The starting design was an antibody Fv modelled against RuvA, a bacterial Holliday junction branch migration protein, with loops from both its heavy chain (HC) and light chain (LC) resting on a largely helical surface. Binding was never measured; every structure and outcome here was computed.

Target: MIWEIEGKVKRKGPTWAILDVNGVGFKVIVPLTTSERLRVGKDFLLYTAMLIRDEKPELYGFSEERERDIFLSLIEIPGIGPRTVISLFSGITVEEFEHAVERGDSSLLSSVKGIGKKKAERIIFELKGKLEKPERGDELAVRALVSLGYKKKEAEEKIRKIRKEKPELGVEELVKEALKG

Starting design, numbered sequentially along each chain: VH: DVQLQESGPSLVKPSQTLSLTCSVTGDSITQQSWSWIRKFPGNRLEYMGYVRYDGDARYNPSLKSRISITRDTSKNQYYLDLNSVTTEDTATYYCANNLLDYWGQGTLVTVSA VL: DIVLTQSPATLSVTPGNSVSLSCRASQSIRDKLHWYQQKSHESPRLLIKAASERESGIPSRFSGSGSGTDFTLSINSVETEDFGMYFCQQDFLSIKTFGGGTKLEIK

Predicted starting complex, target first:
């Protein structure tokens, strides 16, 4: 699975880009909001997911890891395909999406072309309570340490100690710091 | 390098429609979304809305049914129409790309009888 | 709707001194906060994106910090060309908002 691509932007359109990685051109399908951040001739790191569509591999890319991760959760929902998610993230920010899901705001989601009321309600039903809020970063860091073999109480204590000393750290930095000691 | 230039009238009468043009050079307007922003006397900035590469637009709720942002891809231009203006709409109007890292130089529009 | 509150409204400083400008969001916006400078008769100029990333061509005396709701723009050793208006701006939502601005003026 191609998980990340960093390369020089060779060409782009509103929802696609060609990244040149040492002479290999990768076509990546991206939301409009990601395409807008790309500059032809400049390097850019895309967080990717590779899917097989109609017996052909397609590569989907995002400017932030959070967007790719939510994309992967969304395409697990019956009736929600990858192009629907590209359309969604072309119409609203991922932050707007997360807030709409947590508040149950189906009107915002259904305002996006290709997402009707029924799809919007299914998205909310499947994802409400499953998306991590920014203020819940310590819980994610604890889960990451537990997945790496730490006992839950040990992981909680490590994260609490680090957060007290470095209150600004995000999830990845909390985990990295905890793994040092 | 993207360059943006506003053009249009500098004086508009109350109740009329304010219409501005943004001319874009250095990139096709079909490549991203494009915004209108205004700065009131007293240095307050207000984001007015944007139009997407495909012509779909979204607007600041404060402007609701008064605002329309459209484009003409053959001229590489996009437009602001603000209906039913009052003296409260007197401002310097800017066009910009959606990330707001490229701005026009701004055009002052005065709404006065 | 996300309100950005900037303080102070006016900051008088002698060139060579350092200053900090504050921007507070009405809800968490993570790092989706950007800083602009606007001098008289000029368009806004992007200084800092994503709370802390200095835009290309911006002097190193400008730096940004913060996340969530509280953000700071710092200017080390203010120079005479730095006087003007400073605005914060959020793009956490697709309909953006700006702070009310801080005027940086010579003491």
């Amino acid at each position: 699975m191609i998980w990340e691509i960093e390369g020089k932007v060779k060409r782009k359109g509103p929802t696609w880009a060609i990244l040149d990685v040492n002479g290999v051109g990768f076509k990546v399908i991206v939301p409009l909001t990601t395409s807008e951040r790309l500059r032809v001739g400049k390097d850019f790191l895309l967080y990717t997911a590779m899917l097989i569509r109609d017996e052909k591999p397609e590569l989907y890319g995002f400017s932030e890891e959070r967007e790719r991760d939510i994309f992967l959760s969304l395409i697990e929902i019956p009736g929600i395909g990858p192009r629907t998610v590209i359309s969604l993230f072309s119409g609203i920010t991922v932050e707007e999406f997360e807030h709409a899901v947590e508040r149950g705001d189906s009107s915002l989601l259904s305002s996006v072309k290709g997402i009707g009321k029924k799809k919007a309600e299914r998205i909310i039903f499947e994802l409400k309570g499953k998306l991590e809020k920014p203020e819940r970063g310590d819980e994610l860091a604890v889960r990451a340490l537990v997945s790496l073999g730490y006992k839950k109480k040990e992981a909680e204590e490590k994260i609490r100690k680090i957060r007290k000393e470095k209150p600004e750290l995000g999830v990845e930095e909390l985990v990295k710091e905890a793994l040092k000691g | 390098d993207v360059q943006l230039q506003e053009s249009g009238p500098s004086l508009v009468k109350p109740s009329q429609t304010l219409s501005l043009t943004c001319s874009v050079t250095g990139d096709s307007i079909t490549q991203q979304s494009w915004s209108w922003i205004r700065k009131f006397p007293g240095n307050r900035l207000e984001y007015m809305g944007y139009v997407r590469y495909d012509g779909d637009a979204r607007y600041n709720p404060s402007l609701k049914s008064r605002i329309s942002i459209t484009r003409d891809t053959s001229k590489n231009q996009y437009y602001l129409d603000l209906n039913s203006v009052t003296t409260e709409d007197t401002a310097t109007y800017y066009c910009a790309n959606n990330l707001l890292d490229y701005w026009g130089q701004g055009t002052l529009v005065t709404v006065s009888a | 709707d996300i309100v950005l509150t900037q303080s102070p409204a006016t900051l008088s400083v002698t060139p060579g001194n350092s200053v900090s400008l504050s921007c507070r969001a009405s809800q968490s916006i993570r790092d989706k906060l950007h800083w602009y400078q606007q001098k008289s008769h000029e368009s806004p100029r992007l200084l800092i994106k994503a709370a802390s990333e200095r835009e290309s061509g911006i002097p190193s005396r400008f730096s940004g910090s913060g996340s969530g709701t509280d953000f700071t723009l710092s200017i080390n050793s203010v120079e005479t060309e730095d006087f003007g208006m400073y605005f914060c701006q959020q793009d956490f939502l697709s309909i953006k908002t700006f702070g009310g601005g801080t005027k940086l003026e010579i003491k």

HC Gln32, Ser33 and Asn98 gathered around target Glu36, while HC Tyr53 lay against target Pro14 and Leu32. LC Arg30 and Lys32 formed salt bridges with target Glu64 and Glu95, and HC Arg58 and LC Ser94 held target Glu96.

## Round 1

HC Y50A with HC N98S was expected to make little difference. The serine kept the asparagine's hydrogen bond to target Glu36, and the lost tyrosine had only grazed target Gly91. The starting design remained the current lead.

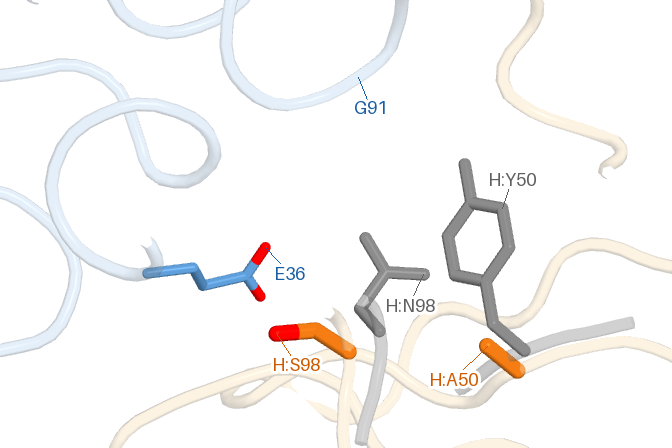
HC N98S and Y50A near target Glu36 and Gly91, with old side chains gray, new ones orange and target residues blue. Each close-up shows one of several predicted models, with close polar atoms joined by dashes; the discussion ignores those that don't recur across predictions.

## Round 2

HC D101Q and LC L93Y left the prediction about level. Glutamine gave up the salt bridge to target Arg39, while tyrosine reached beyond target Glu96 to touch Glu95 and hydrogen-bond with His99. Gains and losses may have cancelled, and neither replacement was kept.

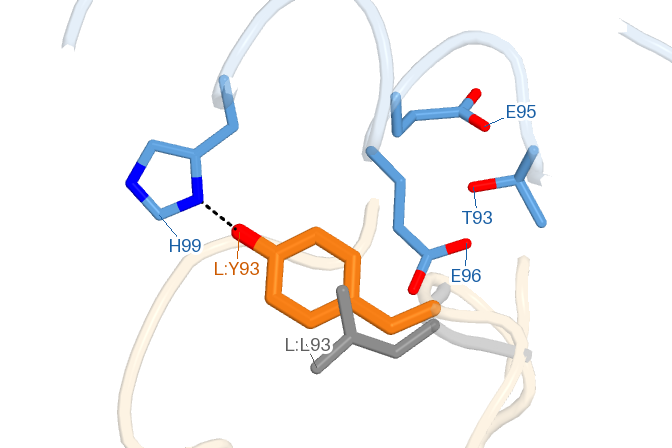
LC L93Y beside target Glu95, Glu96 and His99.

## Round 3

Pairing LC R30M with LC L93R was expected to hurt. Methionine still touched target Arg66 but lacked the charge for salt bridges to Glu64 and Glu95, a plausible cost. The new LC Arg93 merely rested against target Glu96, as leucine had.

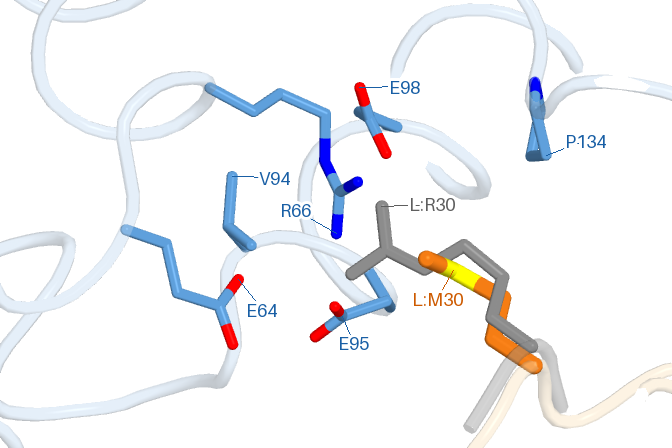
LC R30M among target Glu64, Arg66 and Glu95.

## Round 4

HC Y53F and HC D54A were together expected to hurt. Phenylalanine preserved the packing against target Pro14 and Leu32, and alanine lost only a faint contact with target Lys113. Elsewhere, HC Asn98 lost its hydrogen bond to target Glu36, so the cost may have been indirect.

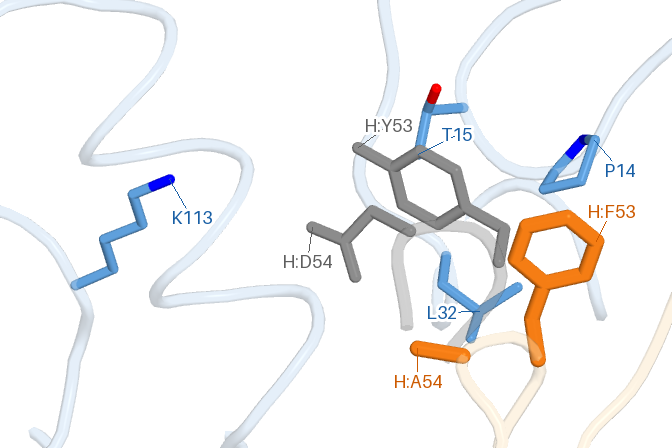
HC Y53F and D54A with target Pro14, Leu32 and Lys113.

## Round 5

LC F92V with LC L93M was expected to help, and this design became the current lead. Valine retained the backbone hydrogen bond to target Thr93 and the contact with Glu95, while methionine took over leucine's place against target Glu96. LC Lys32 even lost its salt bridge to target Glu95, so the contacts did not explain the gain.

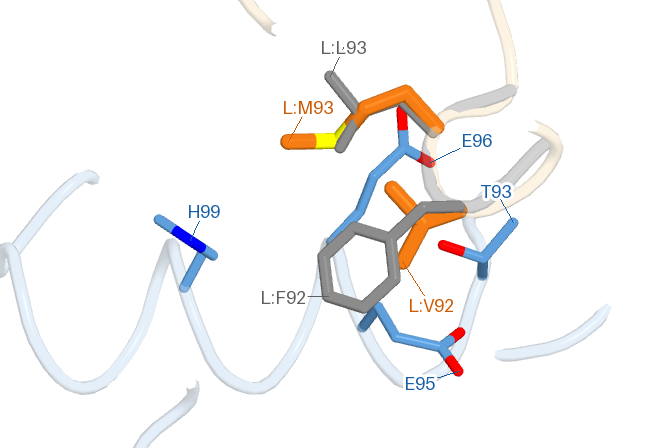
LC F92V and L93M near target Thr93, Glu95 and Glu96, with the old binder overlaid on the new pose.

## Round 6

No real change was expected from HC Y53V with LC R30H, and the current lead stood. Valine maintained the contacts with target Pro14 and Leu32 and added Glu36. Histidine replaced a like-charge encounter with target Arg66 by a hydrogen bond, but HC Ser33 lost its backbone bond to target Glu36, perhaps offsetting that.

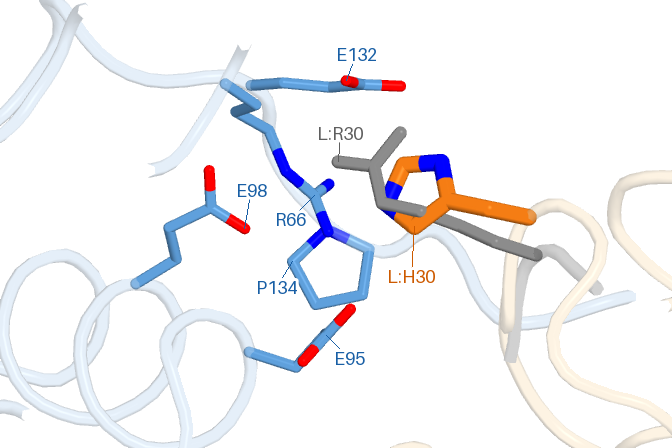
LC R30H near target Arg66, Glu95 and Glu98.

## Round 7

HC L99K plus LC R30Y was expected to hurt badly. Leucine had leaned on target Arg37; lysine bonded to the Glu36 backbone but brought positive charge near Arg39. Tyrosine lay against target Glu95 rather than Arg66. HC Ser33 lost its hydrogen bonds to target Glu36, which may have compounded the repulsion.

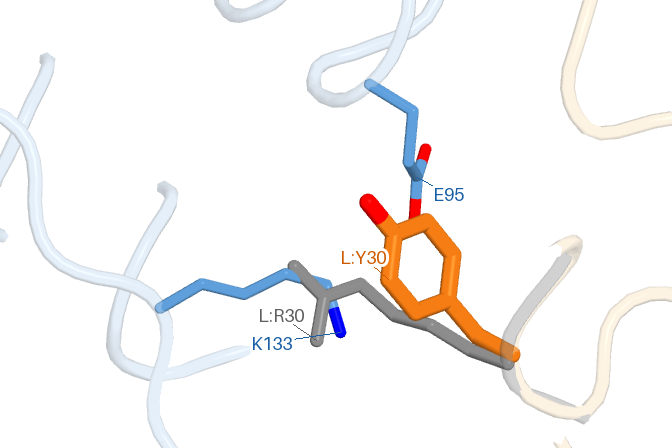
LC R30Y near target Glu95 and Lys133, with the old binder overlaid on the new pose.

## Round 8

The replacements HC L99Q and LC D31M were expected to help, and both joined the current lead. Glutamine settled against target Glu36 instead of Arg37, offering polarity without a charge near Arg39. LC position 31 made no steady contact before or after, but neighbouring LC Lys32 regained its salt bridge to target Glu95. Either replacement could have been responsible.

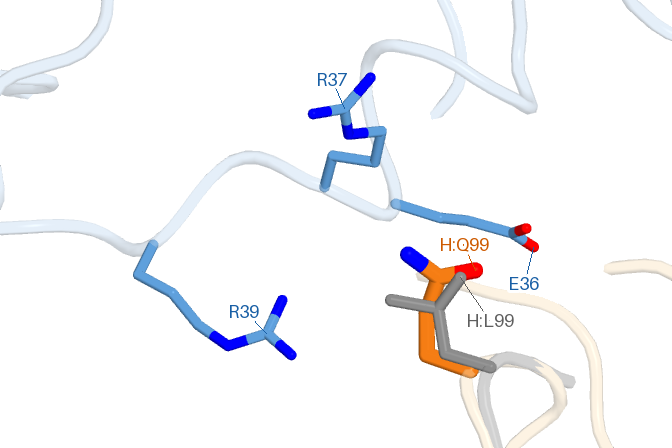
HC L99Q beside target Glu36, Arg37 and Arg39.

## Round 9

Combining HC R52Q and HC D56I was expected to hurt. Glutamine kept arginine's contact with target Leu32 and its hydrogen bond to the Ser90 backbone. Isoleucine brushed target Lys113, where aspartate had made no steady contact. These small differences left the setback unexplained.

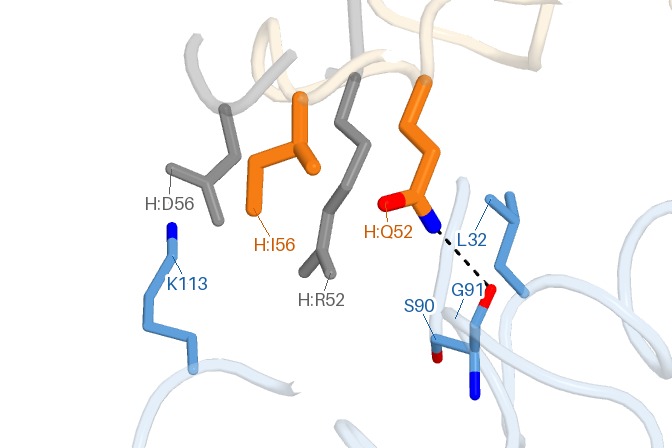
HC R52Q and D56I with target Leu32, Ser90 and Lys113.

## Round 10

HC Y53T and LC R30L were expected to hurt considerably. Threonine touched target Pro14 but no longer Leu32, and leucine traded a salt bridge with target Glu98 for contact with Pro134. The links from HC Arg52 to target Ser90 and from HC Arg58 to target Glu96 also broke, suggesting a wider loosening.

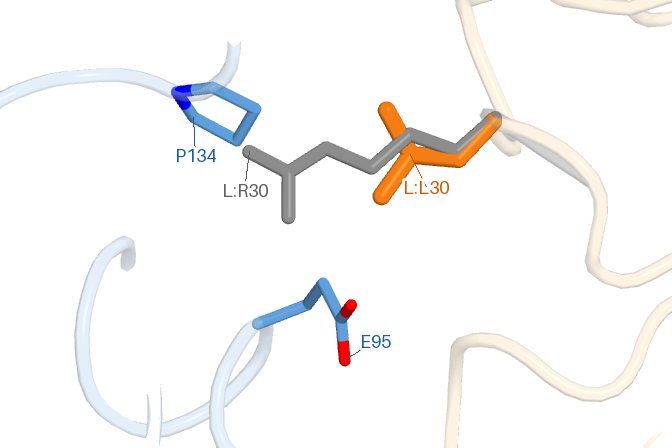
LC R30L near target Glu95 and Pro134, with the old binder overlaid on the new pose.

## Round 11

Next came HC Y50W with HC N98D, a pair expected to hurt severely. Tryptophan, like tyrosine, only skimmed target Gly91. Aspartate, however, put a negative charge beside target Glu36 where a neutral amide had been. Repulsion was a likely contributor, along with the lost salt bridge from HC Arg58 to target Glu96.

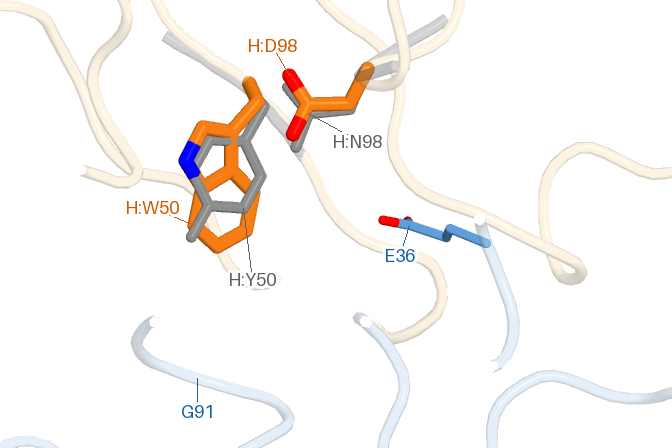
HC N98D and Y50W near target Glu36 and Gly91.

## Round 12

Together, HC T30E and HC D56W were expected to hurt. Glutamate stayed at the fringe of target Pro14. Unlike aspartate, tryptophan spread over target Gly91, Ser111, Val112 and Lys113 and bonded to the Ser111 backbone. The added contact did not bring a better prediction, for reasons that remained unclear.

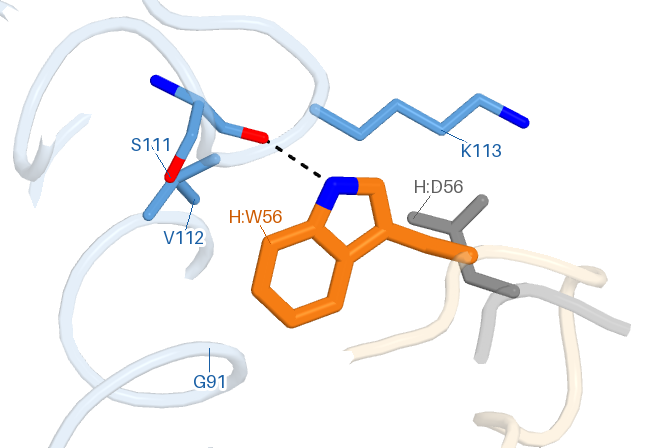
HC D56W with target Gly91, Ser111, Val112 and Lys113.

## Round 13

HC Q31D alongside HC R52H was expected to hurt greatly. Aspartate lost faint contacts with target Lys12 and Gly13, while histidine preserved those with target Leu32 and Ser90. The contacts hardly explained so large a drop, although, as in round 9, losing arginine's charge or reach may have mattered.

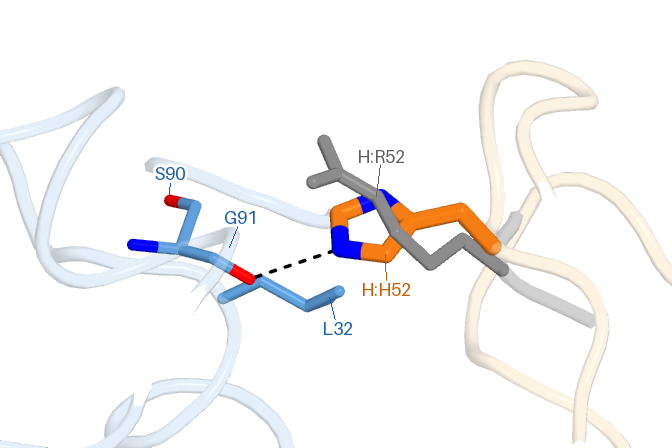
HC R52H beside target Leu32, Ser90 and Gly91.

## Round 14

HC Q31M and LC M93Q were expected neither to help nor to hurt, and were not kept. The new methionine sat more firmly on target Gly13, whereas the new glutamine loosened the contact with target Glu96, possibly an even exchange.

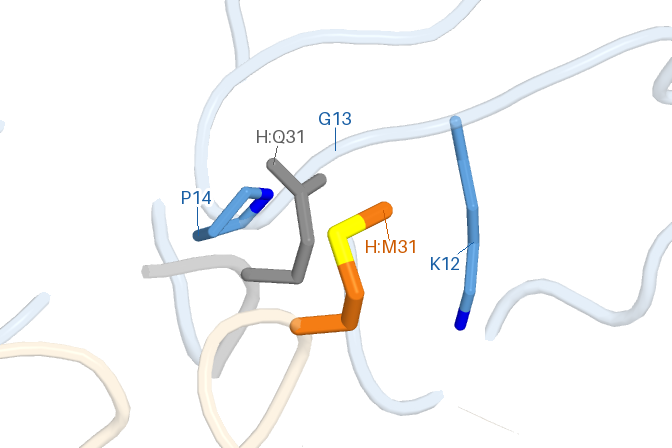
HC Q31M near target Lys12, Gly13 and Pro14.

## Round 15

HC S33K with LC K32R was expected to hurt a great deal. Lysine turned serine's side-chain hydrogen bond with target Glu36 into a salt bridge. Arginine kept the bridges to target Glu64 and Glu95 but lost the packing against Glu95. HC Arg52 also released target Ser90, hinting that the larger side chains disturbed the fit despite suitable charges.

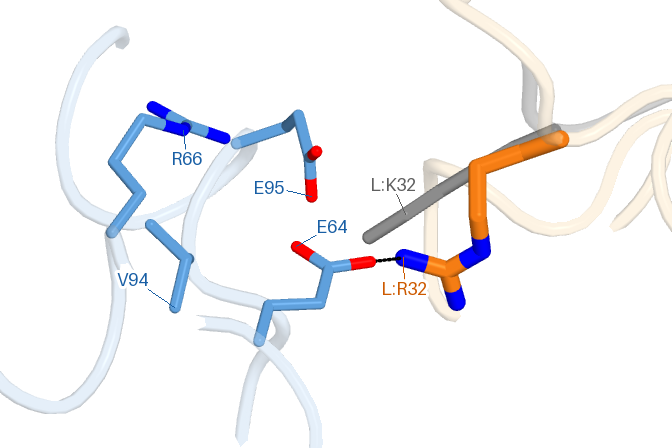
LC K32R among target Glu64, Arg66 and Glu95.

## Round 16

HC T30M and HC D56I were expected to help, and both entered the current lead. Methionine, like threonine, scarcely reached target Pro14, and isoleucine added only a glancing contact with target Lys113, so the contacts offered little explanation. Isoleucine had also appeared in round 9, which cast suspicion on HC R52Q there without isolating it.

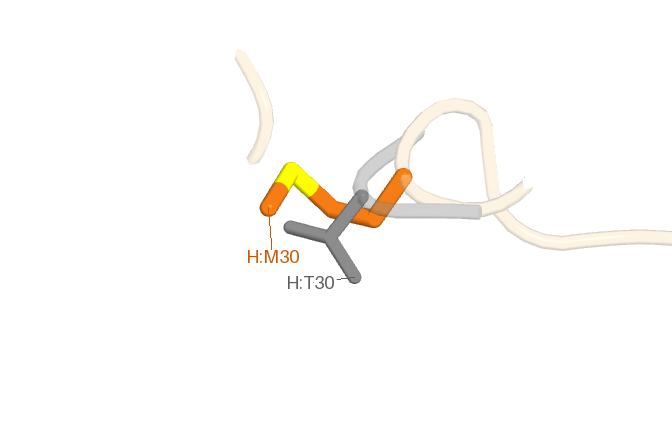
HC T30M, with no target residue close enough to draw.

## What the predictions favored

The best design carried HC T30M, D56I and L99Q with LC D31M, F92V and L93M. Together, these replacements were expected to help greatly relative to the start.

Final design: VH: DVQLQESGPSLVKPSQTLSLTCSVTGDSIMQQSWSWIRKFPGNRLEYMGYVRYDGIARYNPSLKSRISITRDTSKNQYYLDLNSVTTEDTATYYCANNQLDYWGQGTLVTVSA VL: DIVLTQSPATLSVTPGNSVSLSCRASQSIRMKLHWYQQKSHESPRLLIKAASERESGIPSRFSGSGSGTDFTLSINSVETEDFGMYFCQQDVMSIKTFGGGTKLEIK

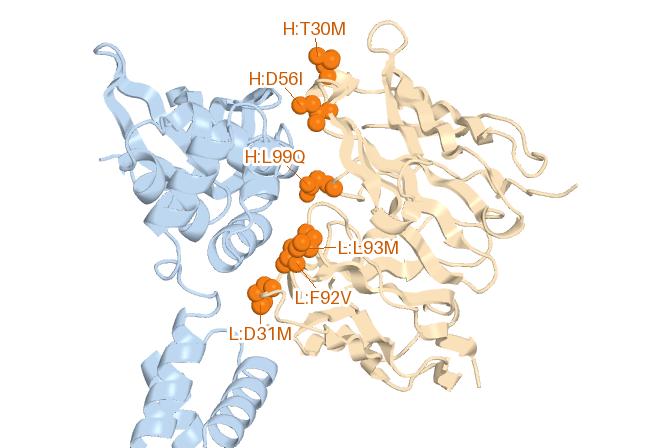
The final complex, with the target pale blue, the binder pale orange and side chains that differ from the start as orange spheres.

Around target Glu36, the predictions favored neutral polar side chains: HC Gln32, a small Ser33, Gln99, and asparagine or serine at HC 98. Designs with aspartate at HC 98 or lysine at HC 33 or 99 fared far worse, though each carried a second replacement. Target Pro14 and Leu32 suited a hydrophobic group at HC 53, where tyrosine was retained and valine tolerated, beside an arginine at HC 52.

The acidic patch of target Glu64, Glu95, Glu96 and Glu98 was served by positive charges at LC Arg30, LC Lys32 and HC Arg58, with hydrogen bonds from LC Ser94 and nonpolar packing from LC Val92 and Met93. Histidine was tolerated at LC 30, but designs with methionine, tyrosine or leucine there all fell back.

At the rim, methionine at HC 30 and LC 31 and isoleucine at HC 56 accompanied gains despite little contact. Overall, the predictions favored preserving the central hydrogen bonds and charge pairs, adjusting their surroundings, and avoiding new charges beside target Glu36.